Designing an antibody Fv against a zinc-finger domain protein

The starting design is an antibody Fv, with a heavy chain (HC) and a light chain (LC), set against a transcription factor zinc-finger domain-containing protein from Solirubrobacterales. All structures and binding effects here come from computer prediction, not from experiments.

Target: MGTFGLLHCTGAGCAAPDVPLTVGPGFLVERVVRACGGCGRARSVGADPAGAPDEPCPDCGATAVRVDAALERLVTGRTATVPCSRCGAPLTWQFRGLWD

Starting design: VH: QVQLVQSGAEVKKPGSSVKVSCKASGGTFSIFAIGWVRQAPGQGLEWVGSVFARSGRTNYARKFQGRVTITADKSSNIAYMELTSLRFEDTAVYYCARPNNEPIDDGGYYYYTHLDVWGQGTTVTVSS VL: QSALTQPPSASGSPGQSVTISCTGTYNDIGGHNLVSWYQQHAGKVPKLMIFEVSKRPSGVPDRFSGSKSGNTASLTVSGLQAEDEADYYCSSINSIPLKFVFGGGTKLTVL

Predicted starting complex, target first:
Amino acid sequence: MGTFGLLHCTGAGCAAPDVPLTVGPGFLVERVVRACGGCGRARSVGADPAGAPDEPCPDCGATAVRVDAALERLVTGRTATVPCSRCGAPLTWQFRGLWD
Amino acid sequence: QVQLVQSGAEVKKPGSSVKVSCKASGGTFSIFAIGWVRQAPGQGLEWVGSVFARSGRTNYARKFQGRVTITADKSSNIAYMELTSLRFEDTAVYYCARPNNEPIDDGGYYYYTHLDVWGQGTTVTVSS
Amino acid sequence: QSALTQPPSASGSPGQSVTISCTGTYNDIGGHNLVSWYQQHAGKVPKLMIFEVSKRPSGVPDRFSGSKSGNTASLTVSGLQAEDEADYYCSSINSIPLKFVFGGGTKLTVL
Repeated sequence: MGTFGLLHCTGAGCAAPDVPLTVGPGFLVERVVRACGGCGRARSVGADPAGAPDEPCPDCGATAVRVDAALERLVTGRTATVPCSRCGAPLTWQFRGLWD
Repeated sequence: QVQLVQSGAEVKKPGSSVKVSCKASGGTFSIFAIGWVRQAPGQGLEWVGSVFARSGRTNYARKFQGRVTITADKSSNIAYMELTSLRFEDTAVYYCARPNNEPIDDGGYYYYTHLDVWGQGTTVTVSS
Repeated sequence: QSALTQPPSASGSPGQSVTISCTGTYNDIGGHNLVSWYQQHAGKVPKLMIFEVSKRPSGVPDRFSGSKSGNTASLTVSGLQAEDEADYYCSSINSIPLKFVFGGGTKLTVL
């Protein structure tokens, strides 16, 4: 089973919405989290085959993604510092439940 | 409305196996996951493990790893828990429970946070 | 050994309030909001009373309330009634490793 959570920006006054993410093994596909190649926003993508997201980035329209080790640590509940792509303040991971 | 109905009580010898069933009744059964919780006489609730019915993926408590097998048959709306190499300390009431399911956005995925429907329990007694 | 720590007993008189604590780790409780509370009368199945720390299912009276602070969750039963006499279990979902965890239970006695 995998996890569902929200990435939340801790920046005072930042208008960035929470980013919902699914991580780990799901029903049809395992999900991993990547950074948007254009703006760095977190994206859930299929792990196998690793590929582009199903939709363009909602923030910048890019279709490319990149590995971001700090982001992967954060969304698996480990210590990491990941800056918000809009304001630079640290993101927090809010575990919201189990996903499949 | 929806109820989980479990198989009847079992008396087993040490070293044997038991397989408990859990069937949804009283409505359309939508199993996303089934969890199993046990309660030894005079003791508290203890997590055994779970299965996600669509994927068949399981999560077993470390204590039961290697001795428990949890399965679900979505077509019959029945989940099963099999516990092997039974010991005296496995004497307990075994409950199945269904988690809630909450939508994730509009993407057709769901997530779970708690156990909202419980079966009536199945007493398993391990005795020589 | 239960993963979450509860007092083994609690008591109060009719009409009073009682609070039952449930303590775990950051990964059990402090880092997220997935605590549930179950009521179990003797010989009966557990019944969900509170989920997601403070939410009540339909049909559960509002004299049952939940909260948390840090790694400790609390169930408060106000306006105690005789039928509240039962065992109460907290549960949560540990984030690492992913698993449901339970408290050892609290026997609530109404005096």

Numbering is sequential along each chain. Binder residues are marked HC or LC, and unmarked residues belong to the target.

The Fv sits over the target strand running from F95 to W99. CDR-H3 meets this strand and F4, the LC loops gather around F95 and L98, and CDR-H2 covers loop residues M1, G26, F27 and D100. Each round is compared with the reference, the best design so far.

Round 1. Q: In CDR-H3, the edits are Y to Q at HC position 110 and Y to V at HC position 112. HC Y110 only grazes L98, W99 and D100, while HC Y112 rests against L98 and shares a backbone hydrogen bond with it. Would the pair change binding?

A: Yes, predicted binding is weaker, and the reference stays. The variant cannot be placed reliably, so its contacts are unknown. One or both rings may support the loop's shape.

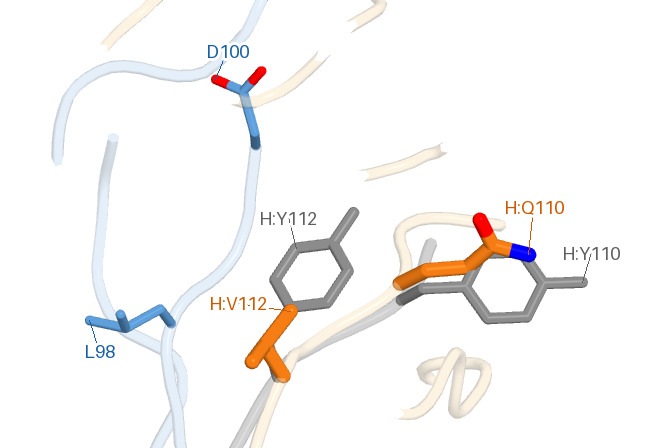
The edits Y to Q at HC position 110 and Y to V at HC position 112 are shown near L98 and D100, with old side chains gray, new ones orange and target residues blue. Each close-up shows one of several predicted models, with close polar atoms joined by dashes; some don't hold up in repeat predictions, and the text doesn't count them.

Round 2. Q: HC P99, at the base of CDR-H3, has no consistent target contact. What does P to V at HC position 99 do to binding?

A: It enhances predicted binding and enters the reference. The valine also stays off the target, though HC R57 gains contact with M1. Removing proline's backbone constraint may let the loop settle better.

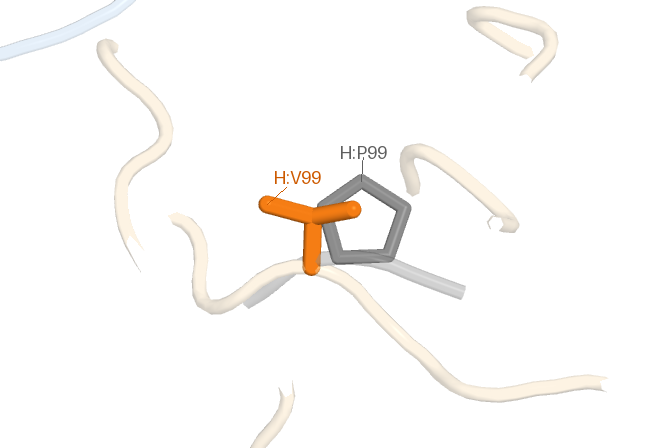
The edit P to V at HC position 99 is shown, with no target residue near enough to draw.

Round 3. Q: HC Y109, in CDR-H3, lies against W99. With Y to F at HC position 109, is the target held more firmly or less firmly than by the reference?

A: Neither; predicted binding is about equal, and the edit is dropped. The phenylalanine touches V29 and W99, and HC R57 reaches P25. The hydroxyl seems dispensable in this design.

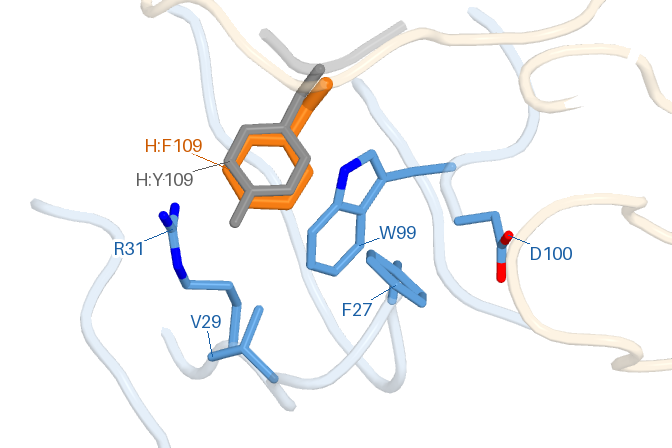
The edit Y to F at HC position 109 is shown with F27, V29, R31, W99 and D100.

Round 4. Q: The edits are L to Y at LC position 34 and F to L at LC position 100. LC L34 (CDR-L1) contacts F95 and R96, and LC F100 (CDR-L3) contacts L98. True or false: the variant binds less tightly.

A: True, predicted binding is far weaker, so the reference stays. No dependable pose emerges. Tyrosine may crowd the strand, or the smaller leucine may leave a gap, but their effects cannot be separated.

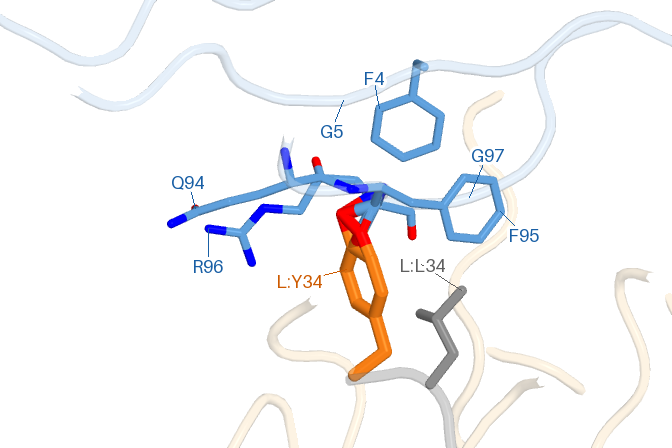
The edit L to Y at LC position 34 is shown with F4, G5 and Q94 through G97.

Round 5. Q: The edits are E to Y at HC position 102 and I to Q at LC position 96. HC E102 (CDR-H3) has no regular target contact, and LC I96 (CDR-L3) touches G77. Is binding unchanged?

A: No, predicted binding rises sharply, and both edits enter the reference. Neither new residue holds a target contact, although HC Y109 gains a hydrogen bond to the F27 backbone. The effect may be indirect, and neither edit alone can take the credit.

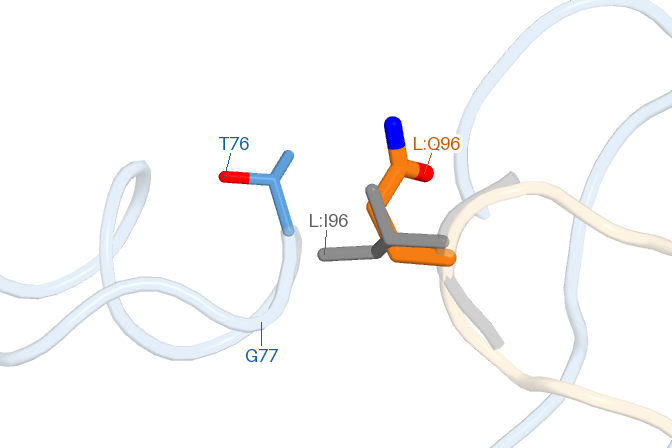
The edit I to Q at LC position 96 is shown with T76 and G77.

Round 6. Q: The edits are R to I at HC position 57 and Y to S at HC position 109. HC R57 (CDR-H2) touches M1, hydrogen-bonds to the G26 backbone and forms a salt bridge with D100. HC Y109 bonds to the F27 backbone and meets V29 and W99. Would binding differ?

A: Essentially no, by prediction, and the reference stays. Both replacements merely brush the target. However, HC R54 gains a hydrogen bond to the D100 backbone and HC Y111 reaches G97, which may compensate.

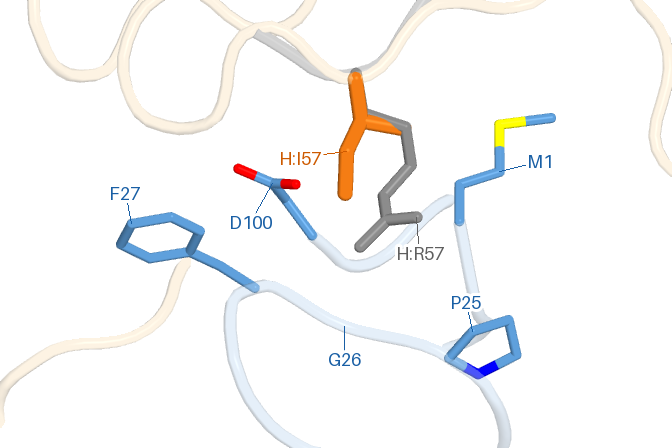
The edit R to I at HC position 57 is shown with M1, P25, G26, F27 and D100.

Round 7. Q: LC F100 lies against L98. What does F to I at LC position 100 do to binding?

A: It greatly impairs predicted binding and is dropped. Isoleucine hardly reaches L98, and HC Y109 loses F27 and V29, though HC R57 gains P25. With round 4, this suggests that the ring supports the site in a way smaller aliphatic side chains cannot.

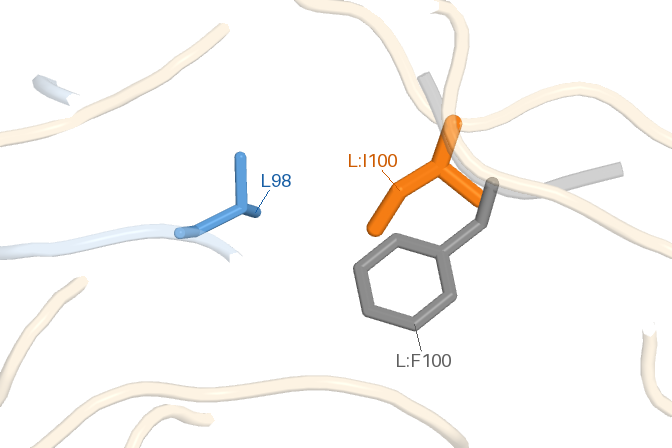
The edit F to I at LC position 100 is shown with L98.

Round 8. Q: The edits are I to V at HC position 104 and I to Y at LC position 93. HC I104 (CDR-H3) contacts F4 and W99, and LC I93 (CDR-L3) contacts F95 and L98. Is binding better or worse?

A: Predicted binding is much worse, and the reference stays. The complex is too uncertain to read contacts from. Valine may be too short or tyrosine too bulky for these hydrophobic patches.

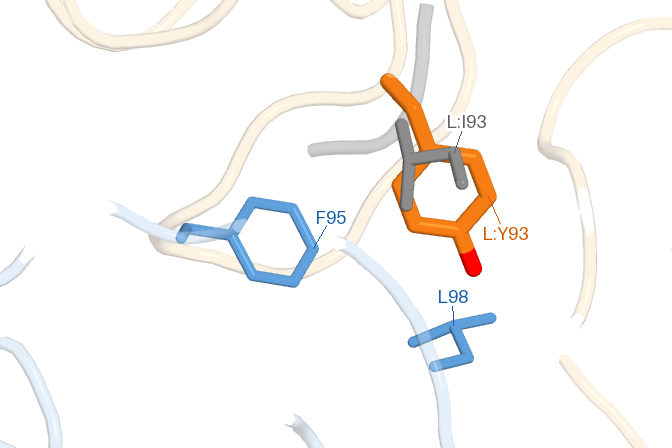
The edit I to Y at LC position 93 is shown with F95 and L98.

Round 9. Q: HC Y111, in CDR-H3, rests against F4 and R96. True or false: Y to I at HC position 111 loosens binding.

A: True, computed binding is far weaker, and the edit is dropped. Isoleucine keeps F4 but loses R96. HC Y109 again loses F27 and V29, while HC R57 gains P25. Tyrosine's length and polar tip probably suit the neighbouring arginine.

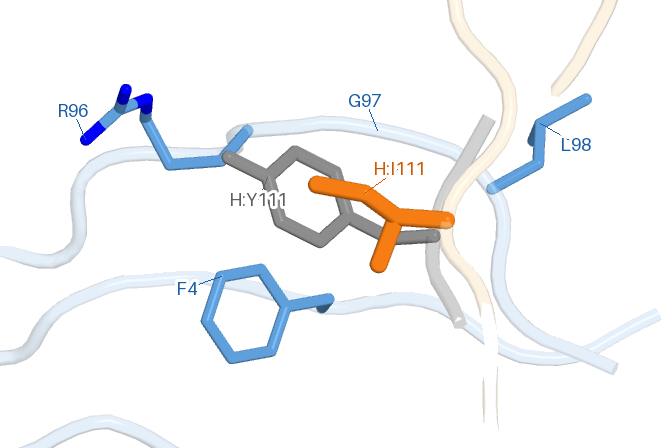
The edit Y to I at HC position 111 is shown with F4, R96, G97 and L98.

Round 10. Q: The edits are Y to F at HC positions 110 and 111. HC Y110 skims L98, W99 and D100, and HC Y111 contacts F4 and R96. Is binding unchanged?

A: No, predicted binding falls steeply, so the reference stays. HC F110 skims the same residues, but HC F111 loses R96, and HC Y109 loses F27 and V29. The echo of round 9 points to the HC Y111 hydroxyl, although the other edit may contribute.

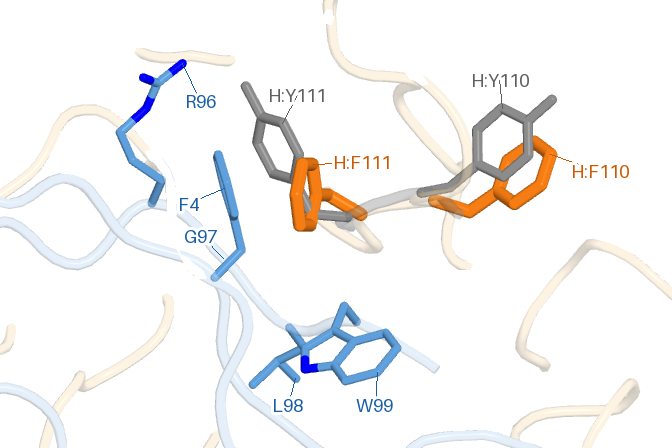
The Y to F edits at HC positions 110 and 111 are shown with F4 and R96 through W99.

Round 11. Q: The edits are A to P at HC position 53 and I to L at LC position 93. HC A53 (CDR-H2) has no lasting target contact, and LC I93 meets F95 and L98. Would binding differ?

A: Yes, predicted binding is weaker, and both are dropped. The proline stays off the target, and the leucine adds G97 to the old contacts. However, LC L98 loses M1, LC F100 loses L98, and HC Y109 loses its bond to F27. Either edit may shift the loops.

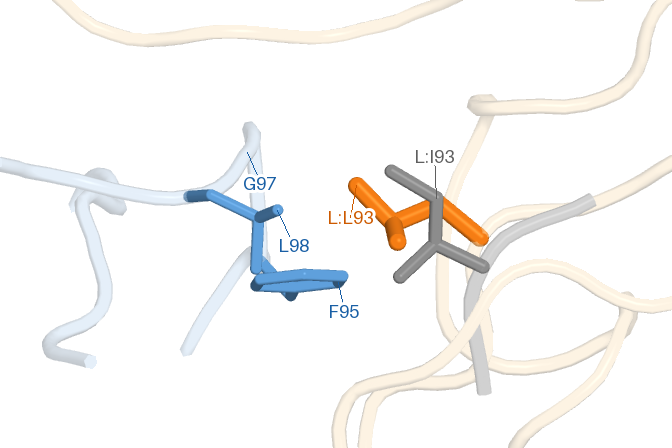
The edit I to L at LC position 93 is shown with F95, G97 and L98.

Round 12. Q: Neither HC G107 (CDR-H3) nor LC P97 (CDR-L3) consistently touches the target. What do G to S at HC position 107 and P to T at LC position 97 do to binding?

A: Together they enhance predicted binding and enter the reference. Neither gains a steady contact, so the contacts offer no explanation; altered loop flexibility is one possibility. LC F100 even loses L98, hinting that its value lies in supporting the binder's own structure.

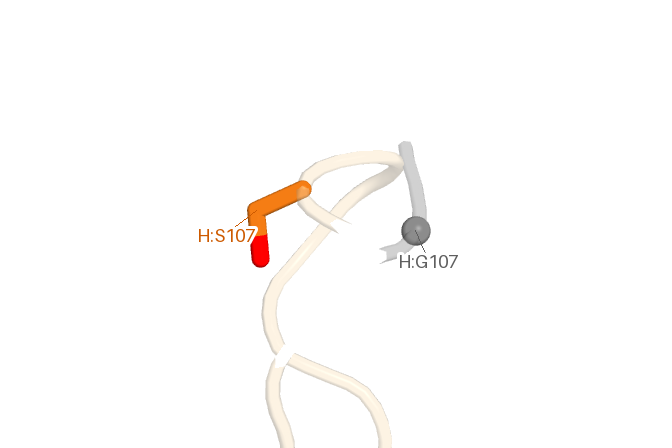
The edit G to S at HC position 107 is shown, with no target residue near enough to draw.

Round 13. Q: The edits are L to W at LC position 34 and S to Q at LC position 95. LC L34 contacts F95 and R96, and LC S95 (CDR-L3) contacts F95. Is binding better or worse?

A: Far worse in the prediction, and the reference stays. Tryptophan touches R96 and bonds to its backbone but loses F95, which the glutamine still touches. LC E52 gains a salt bridge with R96 and HC S55 meets F27, but LC L98 loses F95 and HC Y109 loses its bond to F27. Larger side chains may spoil the fit around F95.

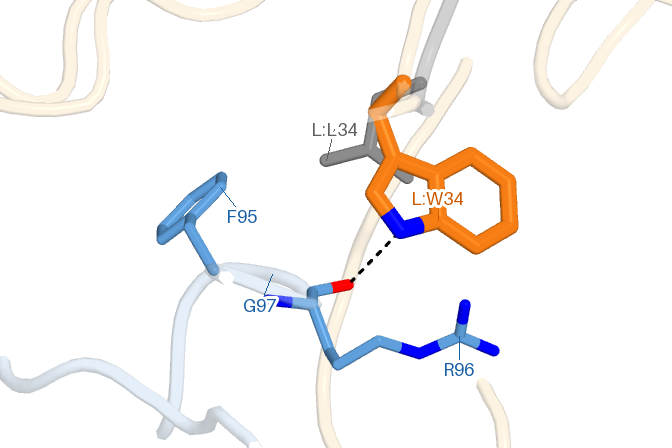
The edit L to W at LC position 34 is shown with F95, R96 and G97.

Round 14. Q: The edits are Y to N at HC position 109 and L to D at LC position 98. HC Y109 bonds to the F27 backbone and contacts F27, V29 and W99. LC L98 (CDR-L3) contacts M1, T3, F95 and L98. True or false: binding loosens.

A: True, predicted binding is much weaker, and both are dropped. Asparagine only grazes W99, aspartate loses T3 and F95, and HC S55 gains F27. Since HC position 109 tolerated change in rounds 3 and 6, the likelier cause is a charge placed among hydrophobic residues.

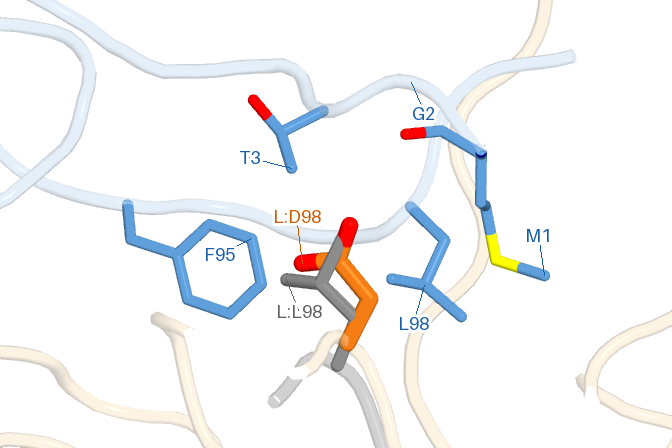
The edit L to D at LC position 98 is shown with M1, G2, T3, F95 and L98.

Round 15. Q: The edits are L to K at LC position 34 and S to E at LC position 95. Both old residues touch F95, and LC L34 also touches R96. Is binding unchanged?

A: No, predicted binding drops sharply, and the reference stays. Both keep their contacts. Glutamate adds a salt bridge with R78, and lysine bonds to the R96 backbone but sits near that arginine's positive charge. HC S55 gains F27, while LC L98 loses F95 and HC Y109 loses F27 and V29. Repulsion or crowding may outweigh the new bonds.

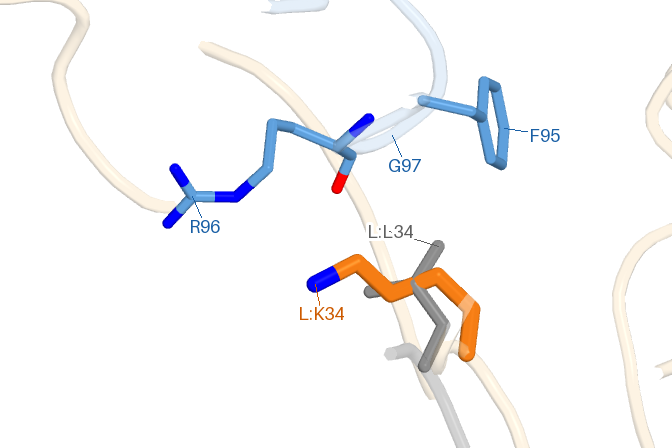
The edit L to K at LC position 34 is shown with F95, R96 and G97.

The best design is the round 12 reference, with a confidently modelled interface and far stronger predicted binding than the start. Its HC carries P to V at position 99, E to Y at position 102 and G to S at position 107. Its LC carries I to Q at position 96 and P to T at position 97.

Final design: VH: QVQLVQSGAEVKKPGSSVKVSCKASGGTFSIFAIGWVRQAPGQGLEWVGSVFARSGRTNYARKFQGRVTITADKSSNIAYMELTSLRFEDTAVYYCARVNNYPIDDSGYYYYTHLDVWGQGTTVTVSS VL: QSALTQPPSASGSPGQSVTISCTGTYNDIGGHNLVSWYQQHAGKVPKLMIFEVSKRPSGVPDRFSGSKSGNTASLTVSGLQAEDEADYYCSSINSQTLKFVFGGGTKLTVL

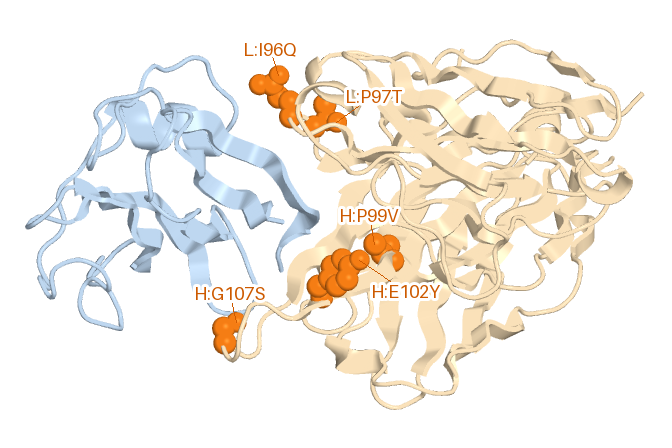
The final complex is shown with the target pale blue, the binder pale orange and the changed side chains as orange spheres.

What does this target want? The predictions favor a close hydrophobic fit around F95 and L98, supplied by LC L34, LC I93 and LC L98, with small LC S95 alongside. They favor tyrosine at HC position 111, spanning F4 and R96, and phenylalanine at LC position 100. They also support keeping HC I104 against F4 and HC Y112 along L98, though these, like the hydrophobic LC group, are only tested in paired edits.

HC positions 57 and 109 appear more forgiving, and the predicted gains come from loop positions that end up without steady target contact. The predictions argue against bulk or charge around F95, even when it brings new hydrogen bonds or salt bridges, and against trimming HC Y111 or LC F100.